The surface this nanobody covers is a stretch of β-strands, flanked by a long loop and a helix, on a DUF1436 family protein from an unclassified Paenibacillus (the sequence may be a single domain of it). Nothing here has been assayed: the structures and every effect on binding are predictions from a model.

Target sequence: MNFDFKDVTVYVDKSNDLFFVPHGIWTVHKVTAEVNNIVELRHPYNTEELQSVIEESFKRCYSQEVDNDFPKVTAIEKHLKIKGYKKAIKNKKVVNLHWDEEGYQVTPTTYSDKKGYVHQEGNTFFLGKELNESSLAEALLKAIRLSEN

Starting nanobody: QVQLQESGGGLVAAGGSLRLSCAASGNTDNIFFTGWYRQAPGKERELVASILFNGFPIYADSVKGRFTISRDNAKNTVYLAMASLKPEDTAVYYCAAGDADGDLTSIVYPEDIDYWGQGTQVTVSS

Here is the predicted structure of the unmutated complex.
Amino acid sequence: MNFDFKDVTVYVDKSNDLFFVPHGIWTVHKVTAEVNNIVELRHPYNTEELQSVIEESFKRCYSQEVDNDFPKVTAIEKHLKIKGYKKAIKNKKVVNLHWDEEGYQVTPTTYSDKKGYVHQEGNTFFLGKELNESSLAEALLKAIRLSEN
Amino acid sequence: QVQLQESGGGLVAAGGSLRLSCAASGNTDNIFFTGWYRQAPGKERELVASILFNGFPIYADSVKGRFTISRDNAKNTVYLAMASLKPEDTAVYYCAAGDADGDLTSIVYPEDIDYWGQGTQVTVSS
């Protein structure tokens, strides 16, 4: 299975707990979308723990094809056992993690009630292909500070 | 009541690029996703790409890596940037939107989608 891109949506609640939602393939409809294979990391955490969880979340991207019909609810609703998307995301920030042929990218977002989470494209952190042990964790922490809920 | 207006279609040579725009107006407060669908002659309408309230896109496998969906908050507009176009991409492209009270399956089942634009023709010559 070849993947040209990997994407992870990171939800951050007001306690700074993190919910990493990897993206995968839904084979019935041949689409790439989030899958219910969330990695959770509860605050407090150090840079090493954060880096490890980020790497695990990228590893989960396309690790298994989802051979079911497309889901009725988002992965975050299902994981938190909260009915209603807007209720599930209340007081949460989003950061997008991306990997492609040019390397890793981390993009903060701005929330608005009308538009949801809008990527702050001008504030994207470009990390290249080669990472040290903490590069993704440091970028994610910076992106969380830039994100608005 | 949501109104969707597509623009940017046209004729382009294979390997070329186009950018489609979908402007939304009316009561847009409950829109959960906005997406692009296409229908080639004699074929069923199919998902091309969709952008969700969480800002993240969904792509059909056939366009992944060639097409990019994005959103402009200030103008209530969703874009589809199409690159490396092939004759197989020839179709009428429709903008569609669904609200937050529907379930996510409508993204992949066009018959369940609430709001549609009029469509814009994209023709890719060999």

Numbering runs sequentially along each chain, not by an antibody scheme. At the start, the binder's CDR2 lies across the strands, with F53 reaching the target's helix at Y85, K86 and I89. CDR3 follows the target's loop from D69 to T74. Each variant is made from the best design so far, which I call the parent.

Set against the parent, F56S is predicted to bind far better. The CDR2 phenylalanine rests against the target's D7, H23 and N96, a polar setting for an aromatic ring. Serine hydrogen bonds to the target's H23 and E34, and the binder's neighbouring N54 and P57 gain contacts of their own. A small hydroxyl probably suits this patch and lets the loop settle closer. This variant becomes the parent.

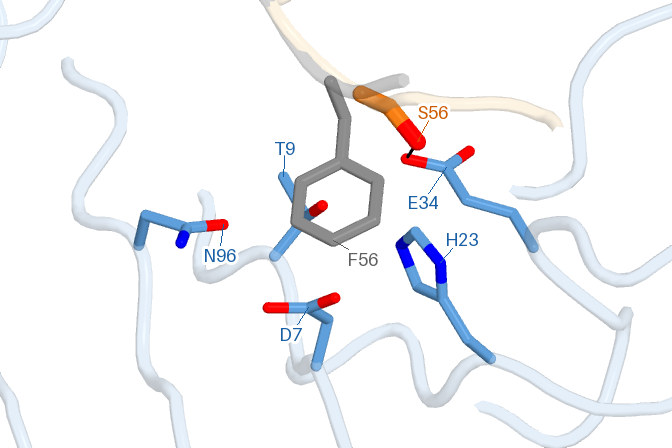
F56S, with the old side chain in gray, the new one in orange and target residues, including D7, H23, E34 and N96, in blue. In every panel, a dashed line is a polar contact in that particular model; the discussion ignores those that don't recur across predictions.

What N54D does to predicted binding is reduce it sharply. The CDR2 asparagine hydrogen bonds to the target's Y11 and E34. Aspartate keeps the bond to Y11, but it cannot donate one to E34 and puts a negative charge beside it. With the shape nearly unchanged, repulsion is the likely cause.

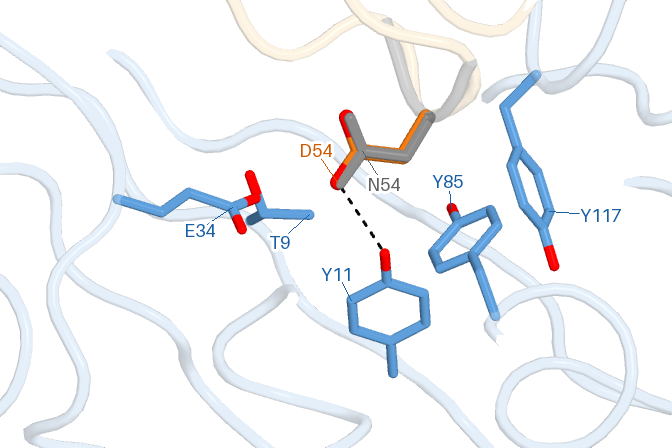
N54D with the target's Y11, E34, Y85 and Y117.

Checked by computation, F53R/S56T looks like a major downgrade. The model cannot place this variant reliably, so there are no new contacts to read. Arginine would replace a ring nestled among the target's Y85, I89 and Y111 with a positive charge near K86, while threonine adds a methyl beside E34. Either could be responsible.

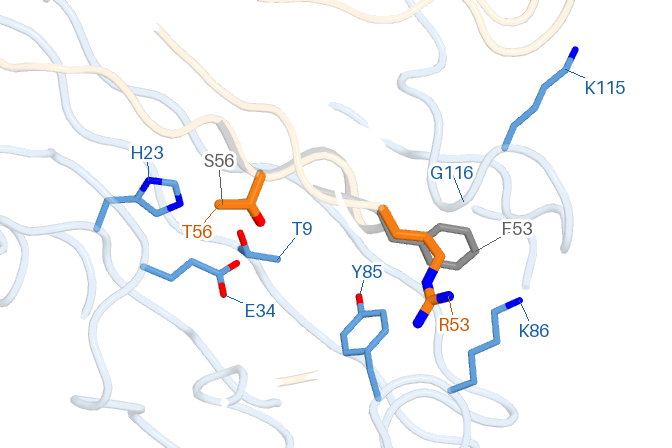
F53R/S56T on the parent's pose, with the target's H23, E34, Y85 and K86.

Under P57V, the expected affinity moves downward. Proline in CDR2 leans on the target's H23, whereas valine only brushes that area, and the binder's S56 loses its hydrogen bond to H23. Valine seems to disturb its neighbour while offering little in return.

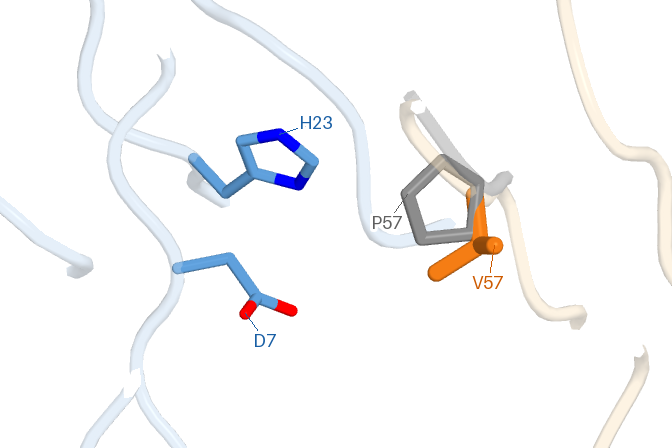
P57V with the target's D7 and H23.

Here N54D/Y109T lowers predicted binding steeply, and no dependable pose emerges. Threonine is probably too short to make the hydrogen bonds that Y109, in CDR3, forms with the target's H29 and D69. But N54D is already very costly alone, so we learn little about position 109.

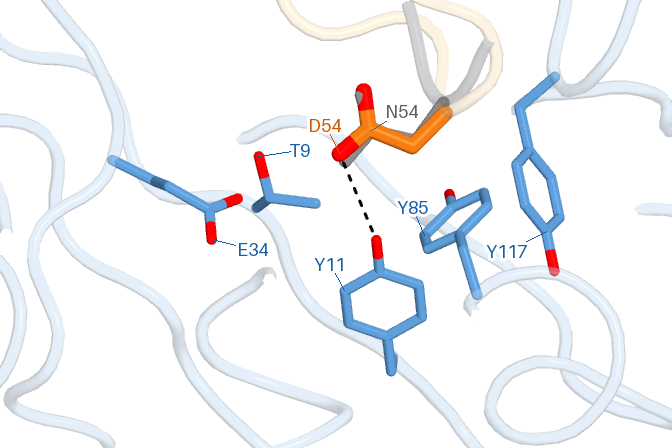
N54D, from the N54D/Y109T variant, with the target's Y11, E34 and Y117.

Once L104G is made, the binder is expected to hold the target much more loosely. The CDR3 leucine lies along the target's loop from F70 to T74, with a main-chain hydrogen bond to K72. Glycine gives all of this up and the pose shifts. A few contacts appear near the target's K114 to Y117, but the binder's F32 leaves Y85 and its N54 leaves Y11. The side chain at 104 appears to anchor the whole arrangement.

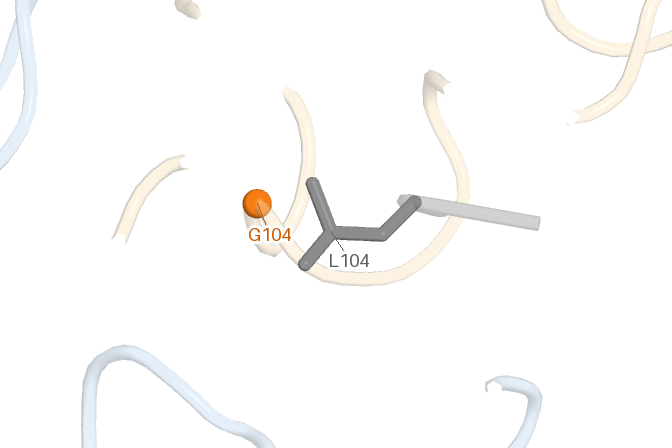
L104G, with the parent laid onto the variant's pose and no target residue near enough to draw.

Relative to the parent, N54G/L104Y is computed to be the better binder. Tyrosine keeps leucine's contacts along the target's loop, presumably with a broader face. Glycine gives up the bonds to the target's Y11 and E34, and its backbone bonds to Y85 instead. The binder's L52 now meets that same Y85, and its F53 gains side-chain contact with the target's Y117. The credit cannot be divided between the edits, and both carry forward in the new parent.

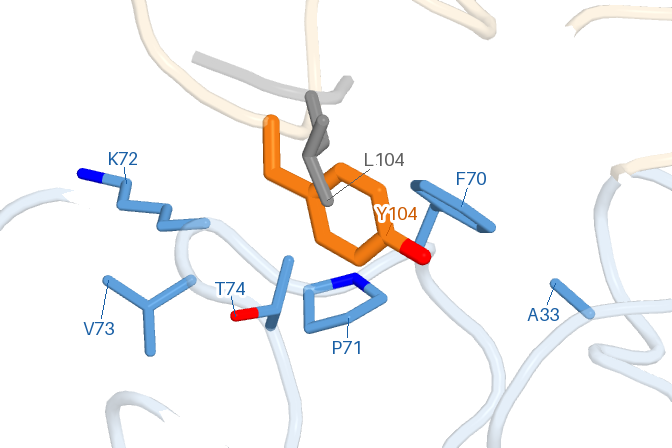
L104Y, from the N54G/L104Y variant, with the target's F70, P71, K72, V73 and T74.

The modelled effect of F53K/D103L is a large loss of binding, with no trustworthy placement on the target. Lysine would remove the ring from among the target's tyrosines and bring like charge toward K86. Leucine would remove an acid that sits loosely by the target's K72. Both are plausible costs, and they are not separated here.

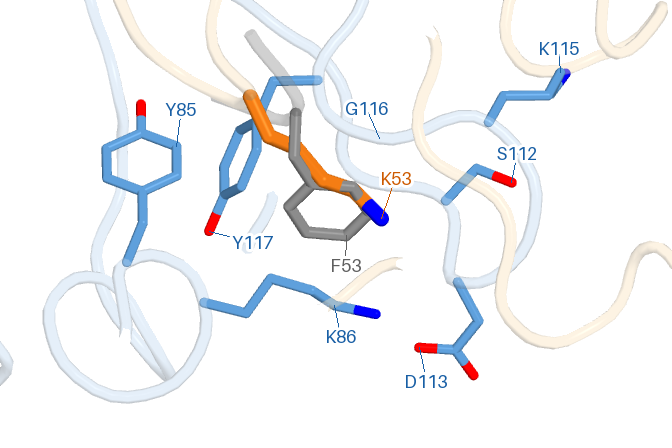
F53K, from F53K/D103L, on the parent's pose with the target's Y85, K86, K115 and Y117.

In silico, G54D/Y104G looks like a severe step down, again without a settled pose. It combines two residues that each did badly in an earlier parent: an acid at 54, near the target's E34, and a glycine at 104, with no side chain to lay against the target's loop.

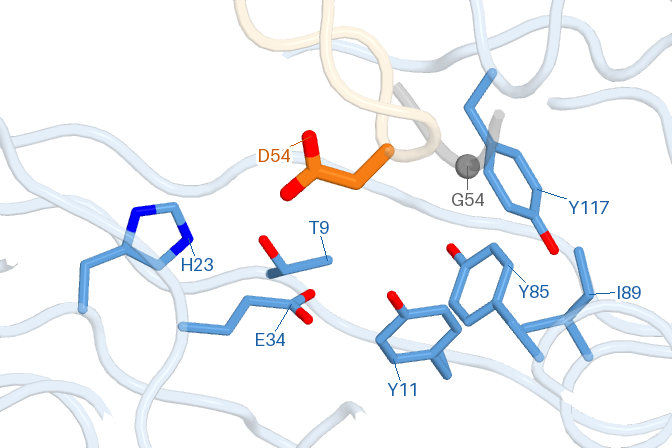
G54D, from the G54D/Y104G variant, with the target's Y11, E34, Y85 and Y117.

With G54D alone, the predicted affinity falls a long way. The pose is uncertain even with the binder's Y104 in place, so this edit is enough to do the damage. Since both asparagine and glycine are accommodated at 54, I read this as a problem of charge more than size.

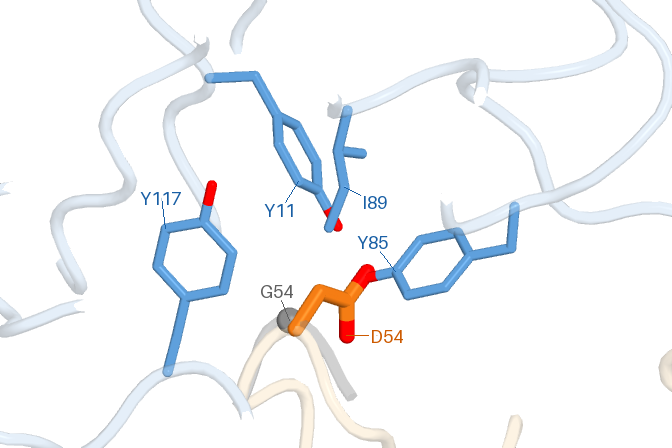
G54D on the parent's pose, with the target's Y11, Y85, I89 and Y117.

D103E greatly weakens binding in the model, which finds no convincing way to seat the variant. The CDR3 aspartate only grazes the target's K72, and glutamate keeps the charge while adding just a methylene. The contacts do not explain this result.

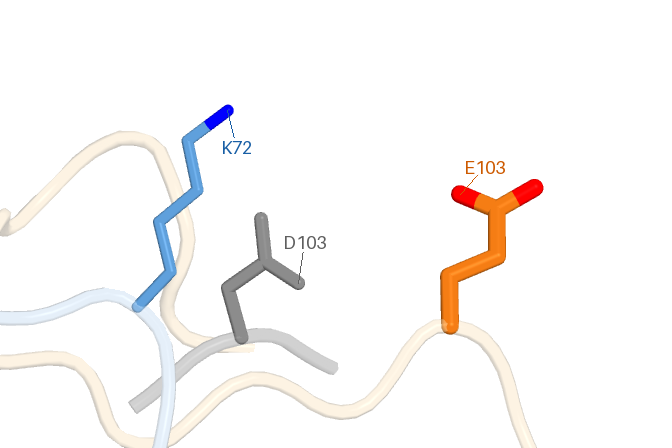
D103E on the parent's pose, with the target's K72.

With G55D in place, the binder should have a much looser grip, by prediction. The CDR2 glycine sits lightly by the target's Y117 and H119, and aspartate finds no stable partner. Around it, the binder's F53 and R71 lose contacts with the target's Y117, and its S56 no longer sits snugly against E34. The turn may need glycine's flexibility, or may be another poor place for an acid.

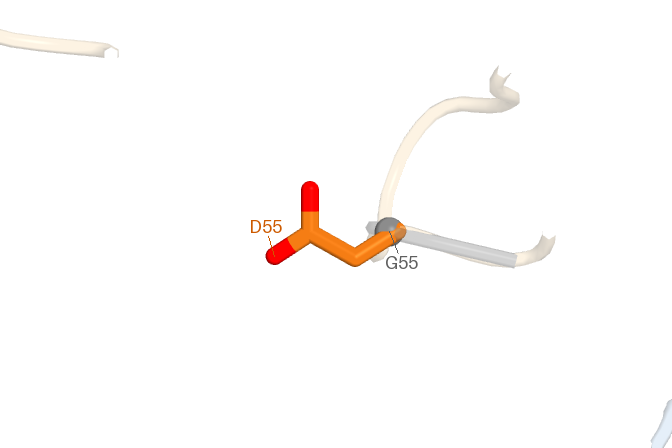
G55D, with the parent laid onto the variant's pose and no target residue near enough to draw.

Compared with the parent, Y104K/T105K is predicted to be far worse, and its position on the target is unresolved. Both of the original CDR3 residues touch the target's K72 and pair with its loop through the main chain. A pair of lysines would crowd positive charge against K72 while also removing the tyrosine ring, which could account for the loss.

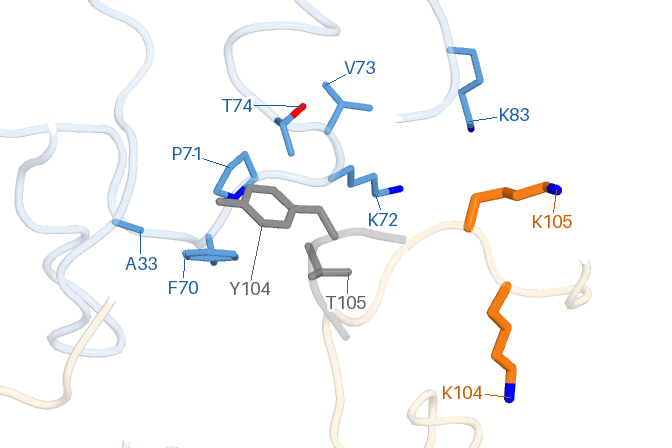
Y104K/T105K on the parent's pose, with the target's F70, P71, K72 and T74.

D29N does essentially nothing to computed binding. This CDR1 residue loses its salt bridge to the target's K114 but keeps its backbone hydrogen bond to K86. The bridge seems to be worth little, as is common for exposed ion pairs, and the parent stays.

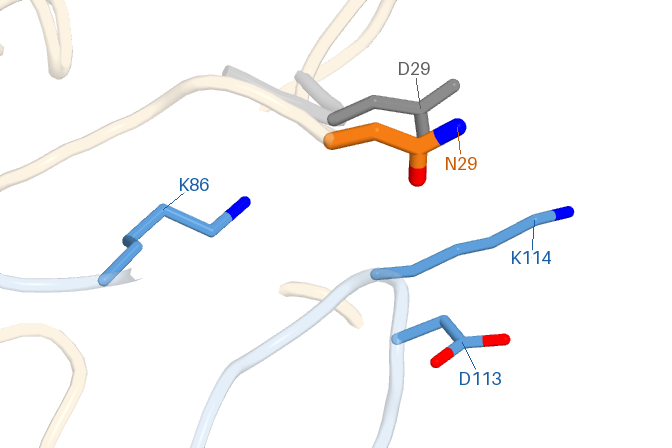
D29N with the target's K86, D113 and K114.

Run through the model, P57R/T105S looks like an upgrade. Where proline touches the target's H23, arginine reaches out to hydrogen bond with H119 and form a salt bridge with E121. Serine keeps threonine's contacts with the target's P71 and K72, and the binder's framework K64 gains a bond to the target's T32. The arginine makes the more visible difference, though neither edit is tested alone. This is the new parent.

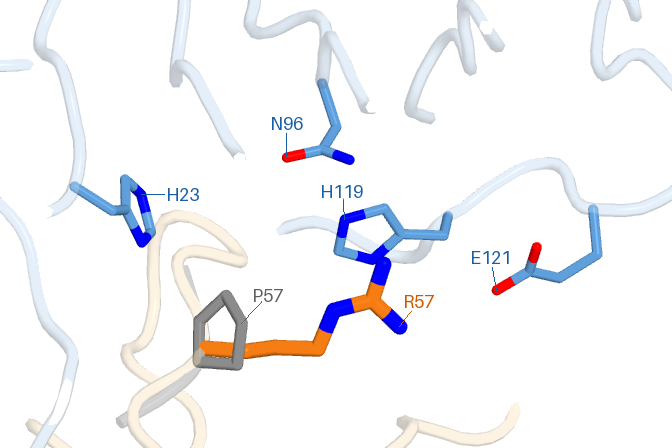
P57R, from the P57R/T105S variant, with the target's H23, H119 and E121.

Under R57S/S105Q, the predicted affinity hardly moves. Serine loses the links to the target's H119 and E121, while glutamine adds a hydrogen bond to the backbone of its F70. The binder's G55 and S56 also pick up bonds to the target's H119 and T9, respectively. Gains may be offsetting losses, but the arginine is evidently replaceable in this combination. The parent is kept.

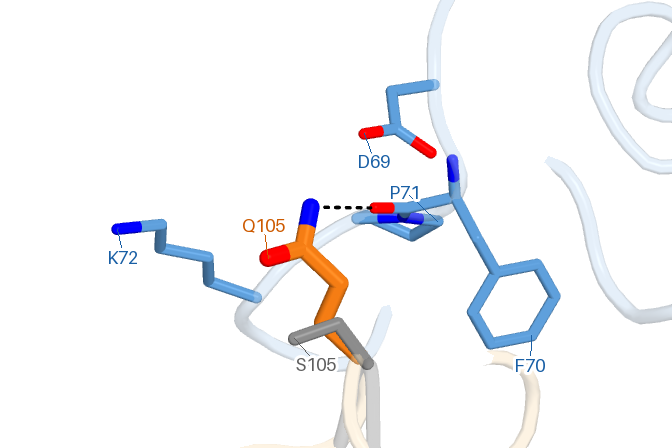
S105Q, from the R57S/S105Q variant, with the target's D69, F70, P71 and K72.

Here S56G/Y104L cuts predicted binding heavily. Glycine loses the hydrogen bond to the target's E34, while leucine touches the same loop residues as tyrosine. That points toward the missing hydroxyl at 56, although the smaller side chain at 104 may contribute too.

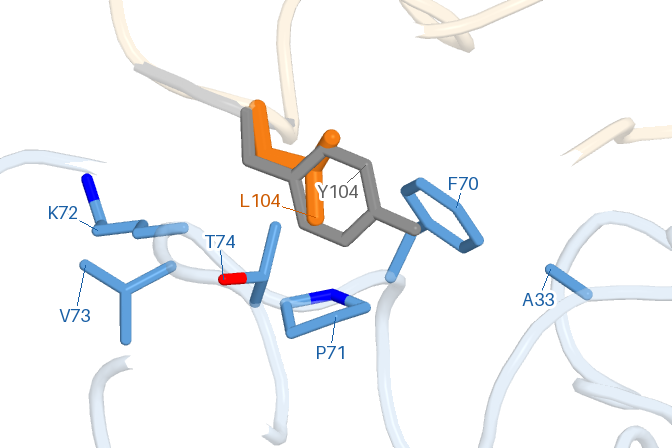
Y104L, from the S56G/Y104L variant, with the target's F70, P71, K72, V73 and T74.

Once F53E/Y109I is made, the binder is modelled as gripping far less tightly. Glutamate stays against the target's helix and keeps the main-chain bond to Y117, but loses Y111, K115 and G116. Isoleucine makes no lasting contact, so the hydrogen bonds to the target's H29 and D69 disappear. Both sites are stripped of an aromatic ring, and the cost cannot be assigned to either one.

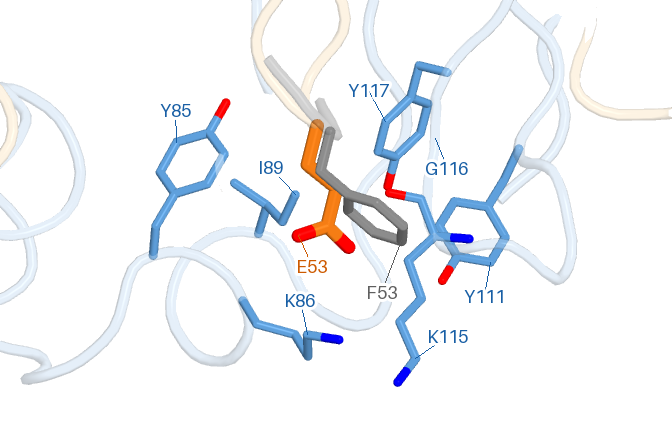
F53E, from the F53E/Y109I variant, with the target's Y85, K86, Y111 and Y117.

The best design overall carries N54G/F56S/P57R/L104Y/T105S. It is predicted to bind far better than the start, and its interface is modelled with confidence.

Final nanobody: QVQLQESGGGLVAAGGSLRLSCAASGNTDNIFFTGWYRQAPGKERELVASILFGGSRIYADSVKGRFTISRDNAKNTVYLAMASLKPEDTAVYYCAAGDADGDYSSIVYPEDIDYWGQGTQVTVSS

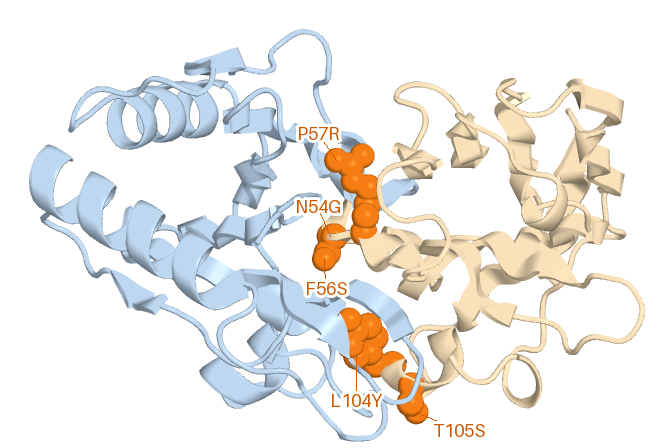
The final complex, with the target in pale blue, the binder in pale orange and the side chains that differ from the start as orange spheres.

For this target, the predictions favor large, uncharged side chains at two anchors. One is binder position 104, where tyrosine or leucine lies along the target's F70 to T74. The other appears to be F53, among the target's Y85, K86 and Y111, although it is only ever changed alongside another edit. The same caveat applies to Y109, which bonds to the target's H29 and D69. Main-chain pairing with the target's K30, T32, P71, K72 and Y117 ties the interface together.

Over the strands, the favored CDR2 is compact, with glycine at 54 and 55 and a serine at 56 to meet the target's E34. There is more latitude at 57 and 105, where arginine with serine does about as well as serine with glutamine, and position 29 does not need its charge. The predictions argue against aspartate at 54 or 55, phenylalanine at 56, glycine at 104 and lengthening D103 to glutamate. Less directly, they also argue against a charge at 53 or paired lysines facing the target's K72.